A loop tryptophan, a few places along from a histidine, stands out at this site on the C-terminal domain-containing protein of the bacterial bifunctional deaminase-reductase family, from Micrococcales. Everything here is computational: structures and outcomes alike are predicted, with no assay behind them.

The target sequence is MSTVSAGFSVSLDGFVADEKDDISALYGWMVGAVQQDTELDDMEYTDQGKDANEARSAAFGAIVSGRRTFDLAKGWGGQHPLGVPVVILTHEVPTEWANDGKPFTFVTGGVAEAVAKAKEIAGDDTVAVCGPDVMRQCLEEGLLDEIGVDLVPTLLGKGVPFFAGEGPVQLEKVSADDADGVTHLRYRVVR

The starting binder, a 65-residue minibinder with three helices, is QREKVTKKEFKFLQKVIKKYRNGEKVTKKELKIAEEITEIMFQLSKDLYFLEQLFIMFQAIKEEQ

Structure prediction before any mutation:
């Protein structure tokens, strides 16, 4: 049975993106003090980088994404960068993509249908929910099982909120681990 | 496997983002490096929303080529 999960880096005041696309506020915590990485000049470019990536995506069996993300990404050029099948929640199937053999499934019956389809694809693997809006819809229909948060010690003041739905939604803490000034939290959604 | 990205990698990604926002040309090589750094950062956090926001930008850059 699949677990349906969402995960984010979140500011202390509850935002998952700022208005200016400044990645340092929410993601600078990933920077190490010690140099131990590949020289940037020596980084390899491969037209076939998918072979190197196929094992990395095994933890997610399917992704649920909104139509807007799919359109803005232009279908990721035909394959999600993680190599994972994507279920797209939409009002209408785009004609450009309707029968092209790509690993995309379009669903017009709402978020519950999208999650059910993603579970069919994922089997026992995790269904990953993309973005706070799809997460909100899943929460509203009792479809989300787990939430992961990297709680970043910053105040954004405004931006894209982590949760803008109707609450309260009760959560049970699974774990809390502190590292490098960030608290890594995992919650189960209580139903 | 990796615990962190380097300052050099992070600044490189920031540079690519700024070049795009400023209407400056981003080369194919720069784009591939930025994509790899973004994928590493995804693996550190499992933040799919972060990955998607950057890959939307990367796709827009590809369309300008």
């Amino acid at each position: 049975m699949s677990t349906v999960s969402a995960g984010f880096s979140v500011s202390l005041d509850g935002f998952v993106a700022d208005e200016k696309d400044d990645i340092s506020a929410l993601y600078g915590w990933m920077v190490g003090a010690v140099q131990q990485d590949t020289e940037l000049d020596d980084m390899e470019y491969t037209d076939q980088g998918k072979d190197a990536n196929e094992a990395r995506s095994a933890a997610f069996g399917a992704i649920v994404s909104g139509r807007r993300t799919f359109d803005l990404a232009k279908g990721w050029g035909g394959q999600h960068p993680l190599g994972v099948p994507v279920v797209i929640l939409t009002h209408e199937v785009p004609t450009e993509w309707a029968n092209d053999g790509k690993p995309f499934t379009f669903v017009t019956g709402g978020v519950a249908e999208a999650v059910a389809k993603a579970k069919e694809i994922a089997g026992d693997d995790t269904v990953a929910v993309c973005g706070p809006d799809v997460m909100r819809q899943c929460l509203e229909e009792g479809l989300l099982d787990e939430i992961g948060v990297d709680l970043v010690p910053t105040l954004l003041g405004k931006g894209v909120p982590f949760f803008a739905g109707e609450g309260p939604v009760q959560l049970e803490k699974v774990s809390a681990d502190d590292a490098d000034g960030v608290t890594h939290l995992r919650y189960r959604v209580v139903r | 496997q990796r615990e962190k990205v380097t300052k050099k990698e992070f600044k490189f990604l920031q540079k690519v983002i700024k070049k795009y926002r400023n209407g400056e040309k981003v080369t194919k090589k720069e784009l591939k490096i930025a994509e790899e750094i973004t994928e590493i950062m995804f693996q550190l956090s499992k933040d799919l929303y972060f990955l998607e926001q950057l890959f939307i930008m990367f796709q827009a850059i590809k369309e300008e080529q």

Each round mutates the binder's parent sequence, meaning the best design so far, and is compared with it.

How does Glu39→Leu fare, given that this second-helix glutamate forms a salt bridge with the target's Arg56? It is predicted to outperform the start and becomes the parent sequence. Leucine rests against the target's Ala52, while binder Ser45 and Leu48 gain contacts with the target's Met30 and Phe60. Nonpolar packing may be worth more here than the ion pair.

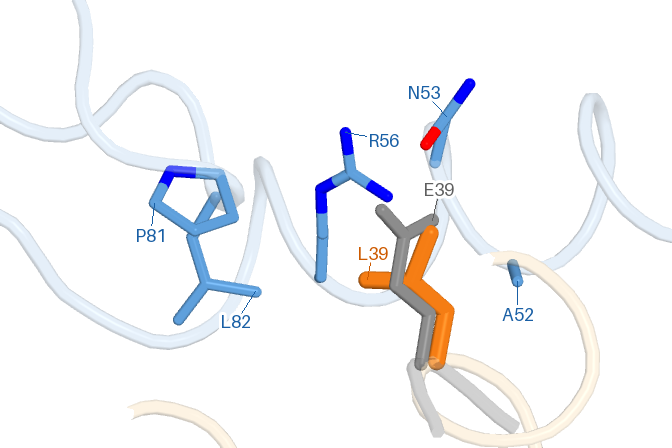
Glu39→Leu near the target's Ala52 and Arg56, with the old side chain gray, the new one orange and target residues blue. Here and below, any dashes link polar atoms that lie close in one sampled model; the text counts only contacts that most of the models share.

Is Lys18→Arg, at a first-helix position with no stable target contact, better, worse or a tie? The prediction is a tie, so the parent sequence stays. Arginine keeps the charge and likewise finds no lasting partner.

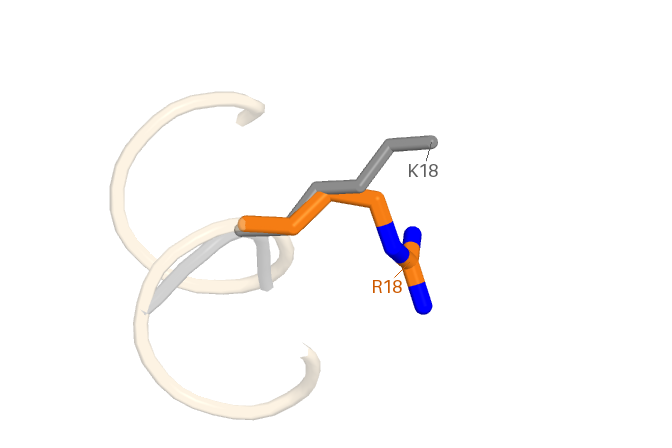
Lys18→Arg, with no target residue near enough to draw.

What would you expect Tyr49→Phe/Glu63→Lys to do to binding? In the third helix, the tyrosine lies against the target's Phe8, Val16, Gly131 and Pro132, and the glutamate against its Lys74. Probably nothing, says the prediction, and neither mutation is kept. Both new residues retain those contacts, suggesting that the hydroxyl at 49 and the negative charge at 63 are dispensable.

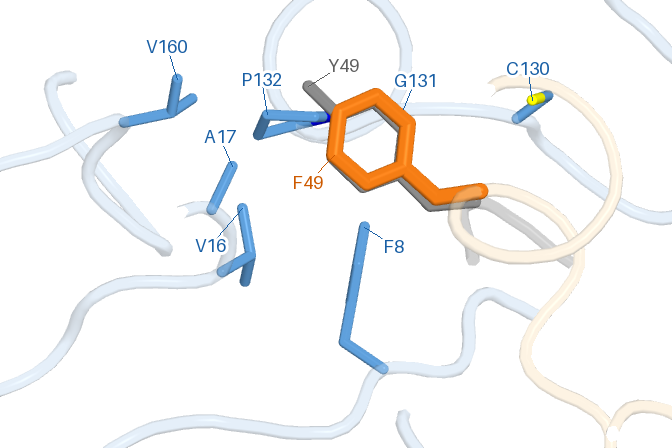
Tyr49→Phe among the target's Phe8, Val16, Gly131 and Pro132.

Does binding shift with Glu52→Asp? This third-helix glutamate touches the target's Trp76 and Cys130 and hydrogen-bonds to its His80. Predicted binding holds about level, and the parent sequence stays. Aspartate exchanges Trp76 for the target's Thr69 but keeps Cys130 and the bond to His80, which may be why the shorter acid suffices.

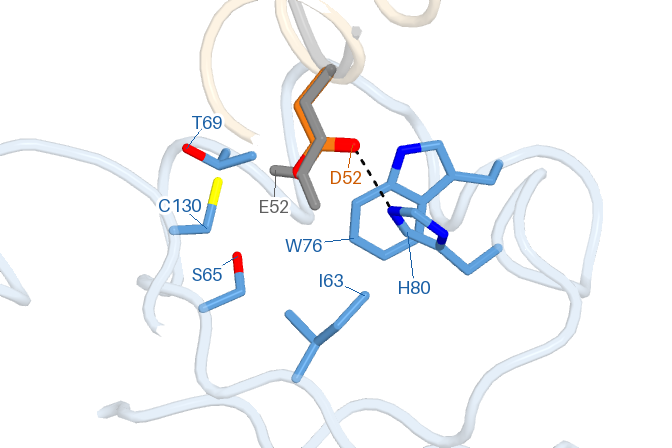
Glu52→Asp beside the target's Thr69, Trp76, His80 and Cys130.

How does Ile17→Phe/Glu63→Asp compare, when the first-helix isoleucine touches the target's Ile23 and the glutamate its Lys74? It is predicted to underperform and is dropped. Both contacts survive, and aspartate even adds a salt bridge to Lys74. Binder Ile56 trades the target's Trp76 for Thr69, but the contacts do not clearly explain the decline.

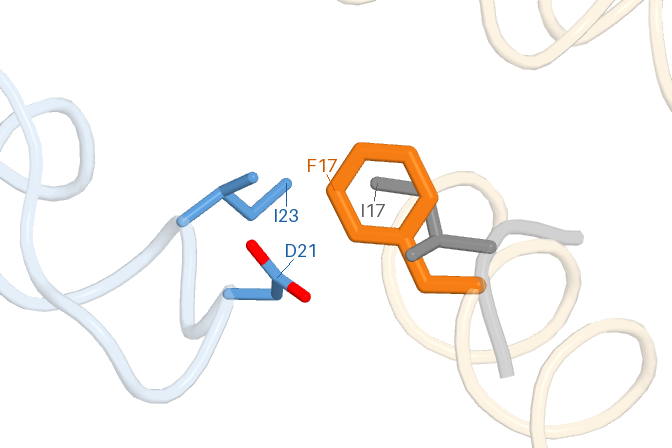
Ile17→Phe near the target's Asp21 and Ile23.

Where would you place Ser45→Trp/Phe50→Val? The second-helix serine sits against the target's Trp29 and Met30, and the third-helix phenylalanine against its Tyr27. Worse, by prediction, so the pair is left behind. Tryptophan keeps only Met30, valine touches Tyr27 and the target's Ile23, and binder Lys4 loses its packing on target residues 30 to 32. Crowding at 45 or the missing ring at 50 could be responsible.

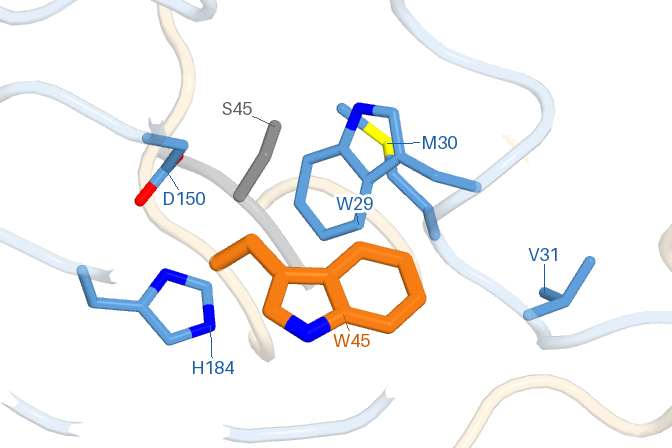
Ser45→Trp beside the target's Trp29, Met30 and Val31.

What might Glu9→Gln/Phe10→His do to binding strength? In the first helix, the glutamate grazes the target's Leu40, while the phenylalanine spreads across its Ile23, Ser24, Tyr27, Gly28 and Val31. The pair is predicted to weaken binding greatly and is discarded. Glutamine remains peripheral, and histidine holds only Val31. The smaller, more polar ring is the likelier cause, though the mutations come together.

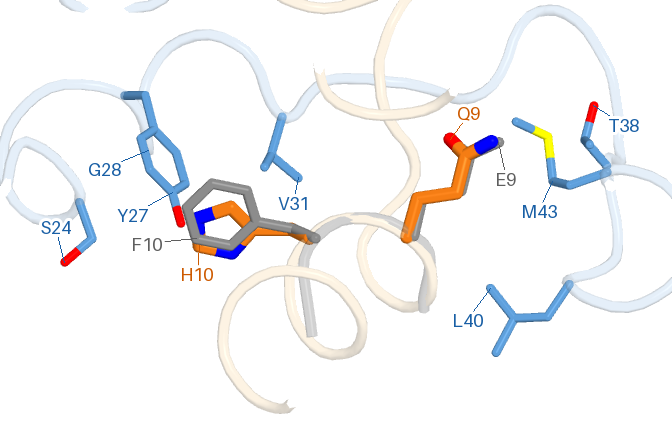
Glu9→Gln/Phe10→His with the target's Tyr27, Val31 and Leu40.

Which way, if any, does binding move with Phe42→Leu, in a second-helix residue lying on the target's Phe60 and Leu82? Predicted binding moves sharply downward, and phenylalanine stays. Leucine reaches Leu82 but not Phe60, and binder Leu48 and Leu51 lose their contacts with Phe60 and Leu82, respectively. The ring seems to hold a hydrophobic cluster together.

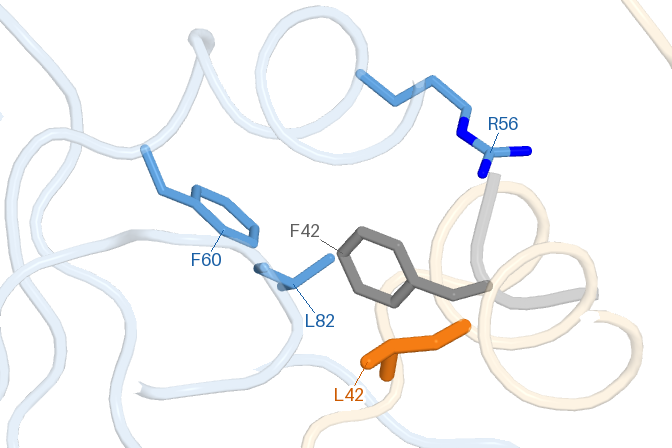
Phe42→Leu near the target's Arg56, Phe60 and Leu82.

How does Lys4→Val/Arg21→Asn measure up? The loop lysine bonds to the backbone of the target's Trp29, lies along residues 30 to 32 and forms a salt bridge with its Asp180; the first-helix arginine touches its Asp21. The variant is predicted to match the parent sequence and is not adopted. Valine keeps only the target's Gly32, while asparagine hydrogen-bonds to Asp21. Either the lysine contributes little or gains elsewhere offset its loss.

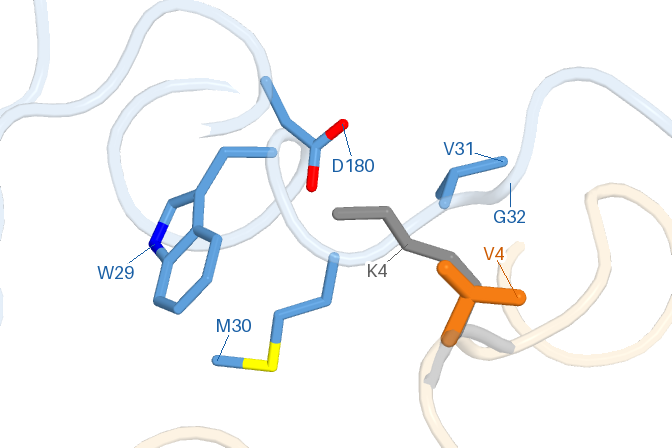
Lys4→Val near the target's Trp29, Gly32 and Asp180.

Is Leu48→Ile/Glu52→Arg better, worse or level? The third-helix leucine meets the target's Phe60, Ile63 and Cys130, and the glutamate its Trp76, His80 and Cys130. The prediction is far worse, so neither carries forward. Isoleucine exchanges Phe60 for the target's Leu82, and arginine bonds to its Thr69 while losing His80 and Trp76. A long cation may fit poorly where either acid serves, but isoleucine could share the blame.

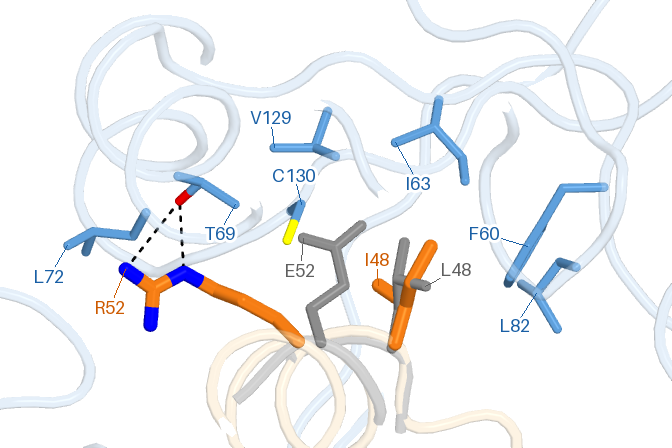
Leu48→Ile/Glu52→Arg among the target's Phe60, Ile63, Thr69 and Cys130.

What do you expect of Glu36→Lys/Gln53→Arg? The second-helix glutamate only brushes the target's Tyr45, and the third-helix glutamine has no consistent partner. The pair is predicted to strengthen binding and enters the parent sequence. Lysine settles against Tyr45, while arginine touches the target's Ala17, forms a salt bridge with its Asp21 and hydrogen-bonds to its Tyr27. Long cations plausibly suit this acid-rich target, though neither is tried alone.

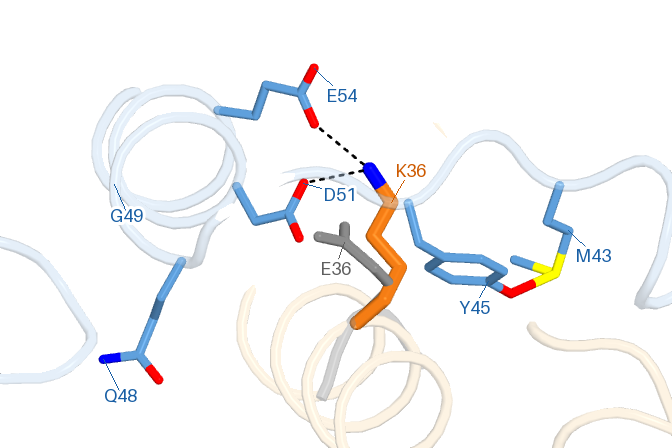
Glu36→Lys near the target's Met43, Tyr45 and Asp51.

Does Glu35→Gly/Leu44→Ile shift binding? In the second helix, the glutamate skims the target's Gln48 and the leucine rests on its Met30. Predicted binding shifts upward, and both mutations join the parent sequence. Glycine makes no lasting contact, isoleucine adds the target's Trp29, and binder Lys36 bonds to the backbone of its Thr46. Closer packing, removal of an acid, or both may account for the gain.

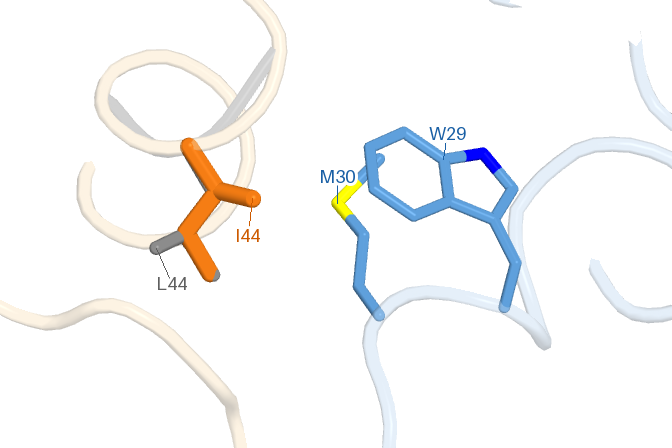
Leu44→Ile beside the target's Trp29 and Met30.

How does Phe10→Pro fare, at the ring covering the target's surface from Ile23 to Val31? It is predicted to underperform badly and is dropped. The binder shifts position, leaving proline against the target's Gly32 and Gln35. As with histidine, the broad contact disappears, and proline may also distort the helix.

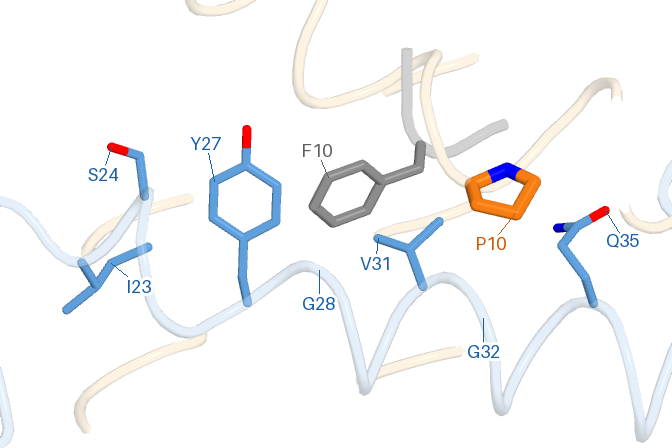
Phe10→Pro with the target's Ile23, Tyr27, Gly32 and Gln35.

How would you rate Gln14→Glu, where the first-helix glutamine touches the target's Ile23 and hydrogen-bonds to its Ser24? A predicted tie, which leaves the parent sequence unchanged. Glutamate keeps Ile23, loses the bond and sits near the like-charged target Asp22. Solvent exposure may soften both costs.

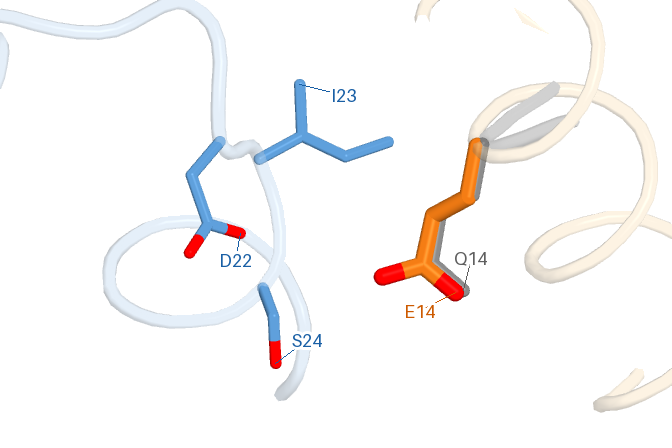
Gln14→Glu beside the target's Asp22, Ile23 and Ser24.

What would Glu52→Pro do, replacing the acid that meets the target's Trp76, His80 and Cys130? It is expected to weaken binding greatly and is not kept. Proline has no stable target contact, and the binder sits differently. Unlike aspartate, it offers no side-chain bond to His80, and it probably strains the third helix.

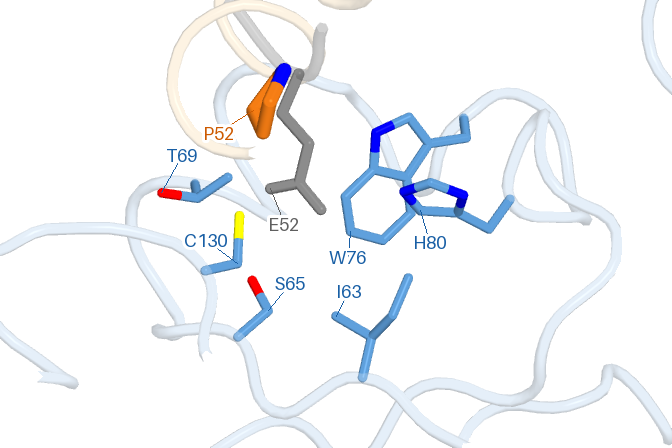
Glu52→Pro near the target's Trp76, His80 and Cys130.

Is there a shift with Val5→Pro/Thr6→Phe? The loop valine pairs its backbone with the target's Met30 and Gly32 and touches its Val31, while the threonine touches its Val34. Predicted binding falls steeply, and the pair is discarded. Neither new residue holds a contact, and the binder moves. Proline lacks a backbone NH and could break the pairing, though the bulky phenylalanine may contribute.

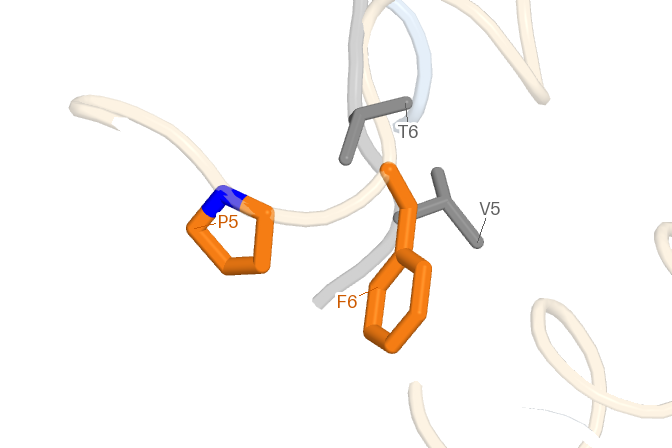
Val5→Pro/Thr6→Phe, with the old binder laid onto the new pose and no target residue near enough to draw.

How does Tyr49→Ile/Ile56→Phe compare? The tyrosine meets the target's Phe8, Val16, Gly131 and Pro132, and the third-helix isoleucine its Leu72, Ala73 and Trp76. The variant is predicted to fall far short and is set aside. The new isoleucine keeps only Val16, and phenylalanine finds no regular partner. Since phenylalanine is tolerated at 49, a ring may matter there, but the loss at 56 could matter as much.

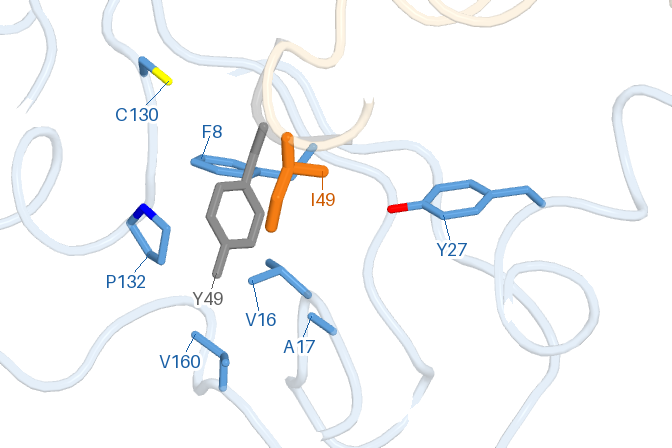
Tyr49→Ile among the target's Phe8, Val16 and Pro132.

The best design overall carries Glu35→Gly/Glu36→Lys/Glu39→Leu/Leu44→Ile/Gln53→Arg and is predicted to bind far better than the start, with a confidently modelled interface.

Its sequence is QREKVTKKEFKFLQKVIKKYRNGEKVTKKELKIAGKITLIMFQISKDLYFLERLFIMFQAIKEEQ

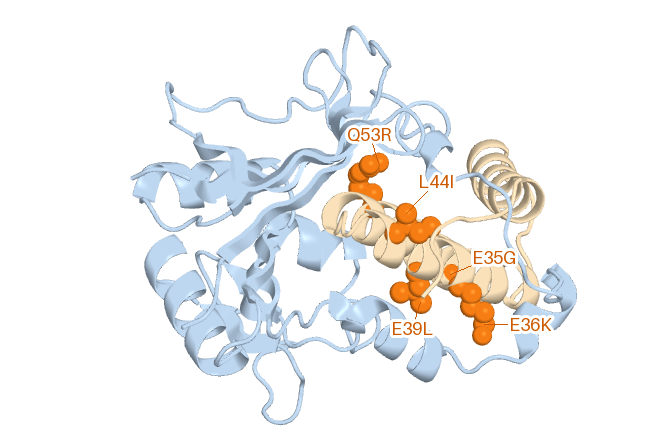
The final complex, with the target pale blue, the binder pale orange and side chains that differ from the start as orange spheres.

For this target, the predictions favor phenylalanine at binder position 10, over the target's Ile23 to Val31, and at 42, against its Phe60 and Leu82. They favor leucine over glutamate at 39 and an acid of either length at 52, facing the target's His80. On evidence from paired mutations, they also favor tyrosine or phenylalanine at 49, aliphatic side chains at 44, 48 and 56, glycine at 35, cations at 36 and 53, and a residue at 5 that can pair backbones with the target. Binder positions 14 and 18 tolerate the conservative changes tried.

The predictions argue against proline at 10 or 52 and a smaller side chain at 42. With less certainty, they also argue against proline at 5, histidine at 10, tryptophan at 45, isoleucine at 49, arginine at 52 and phenylalanine at 56.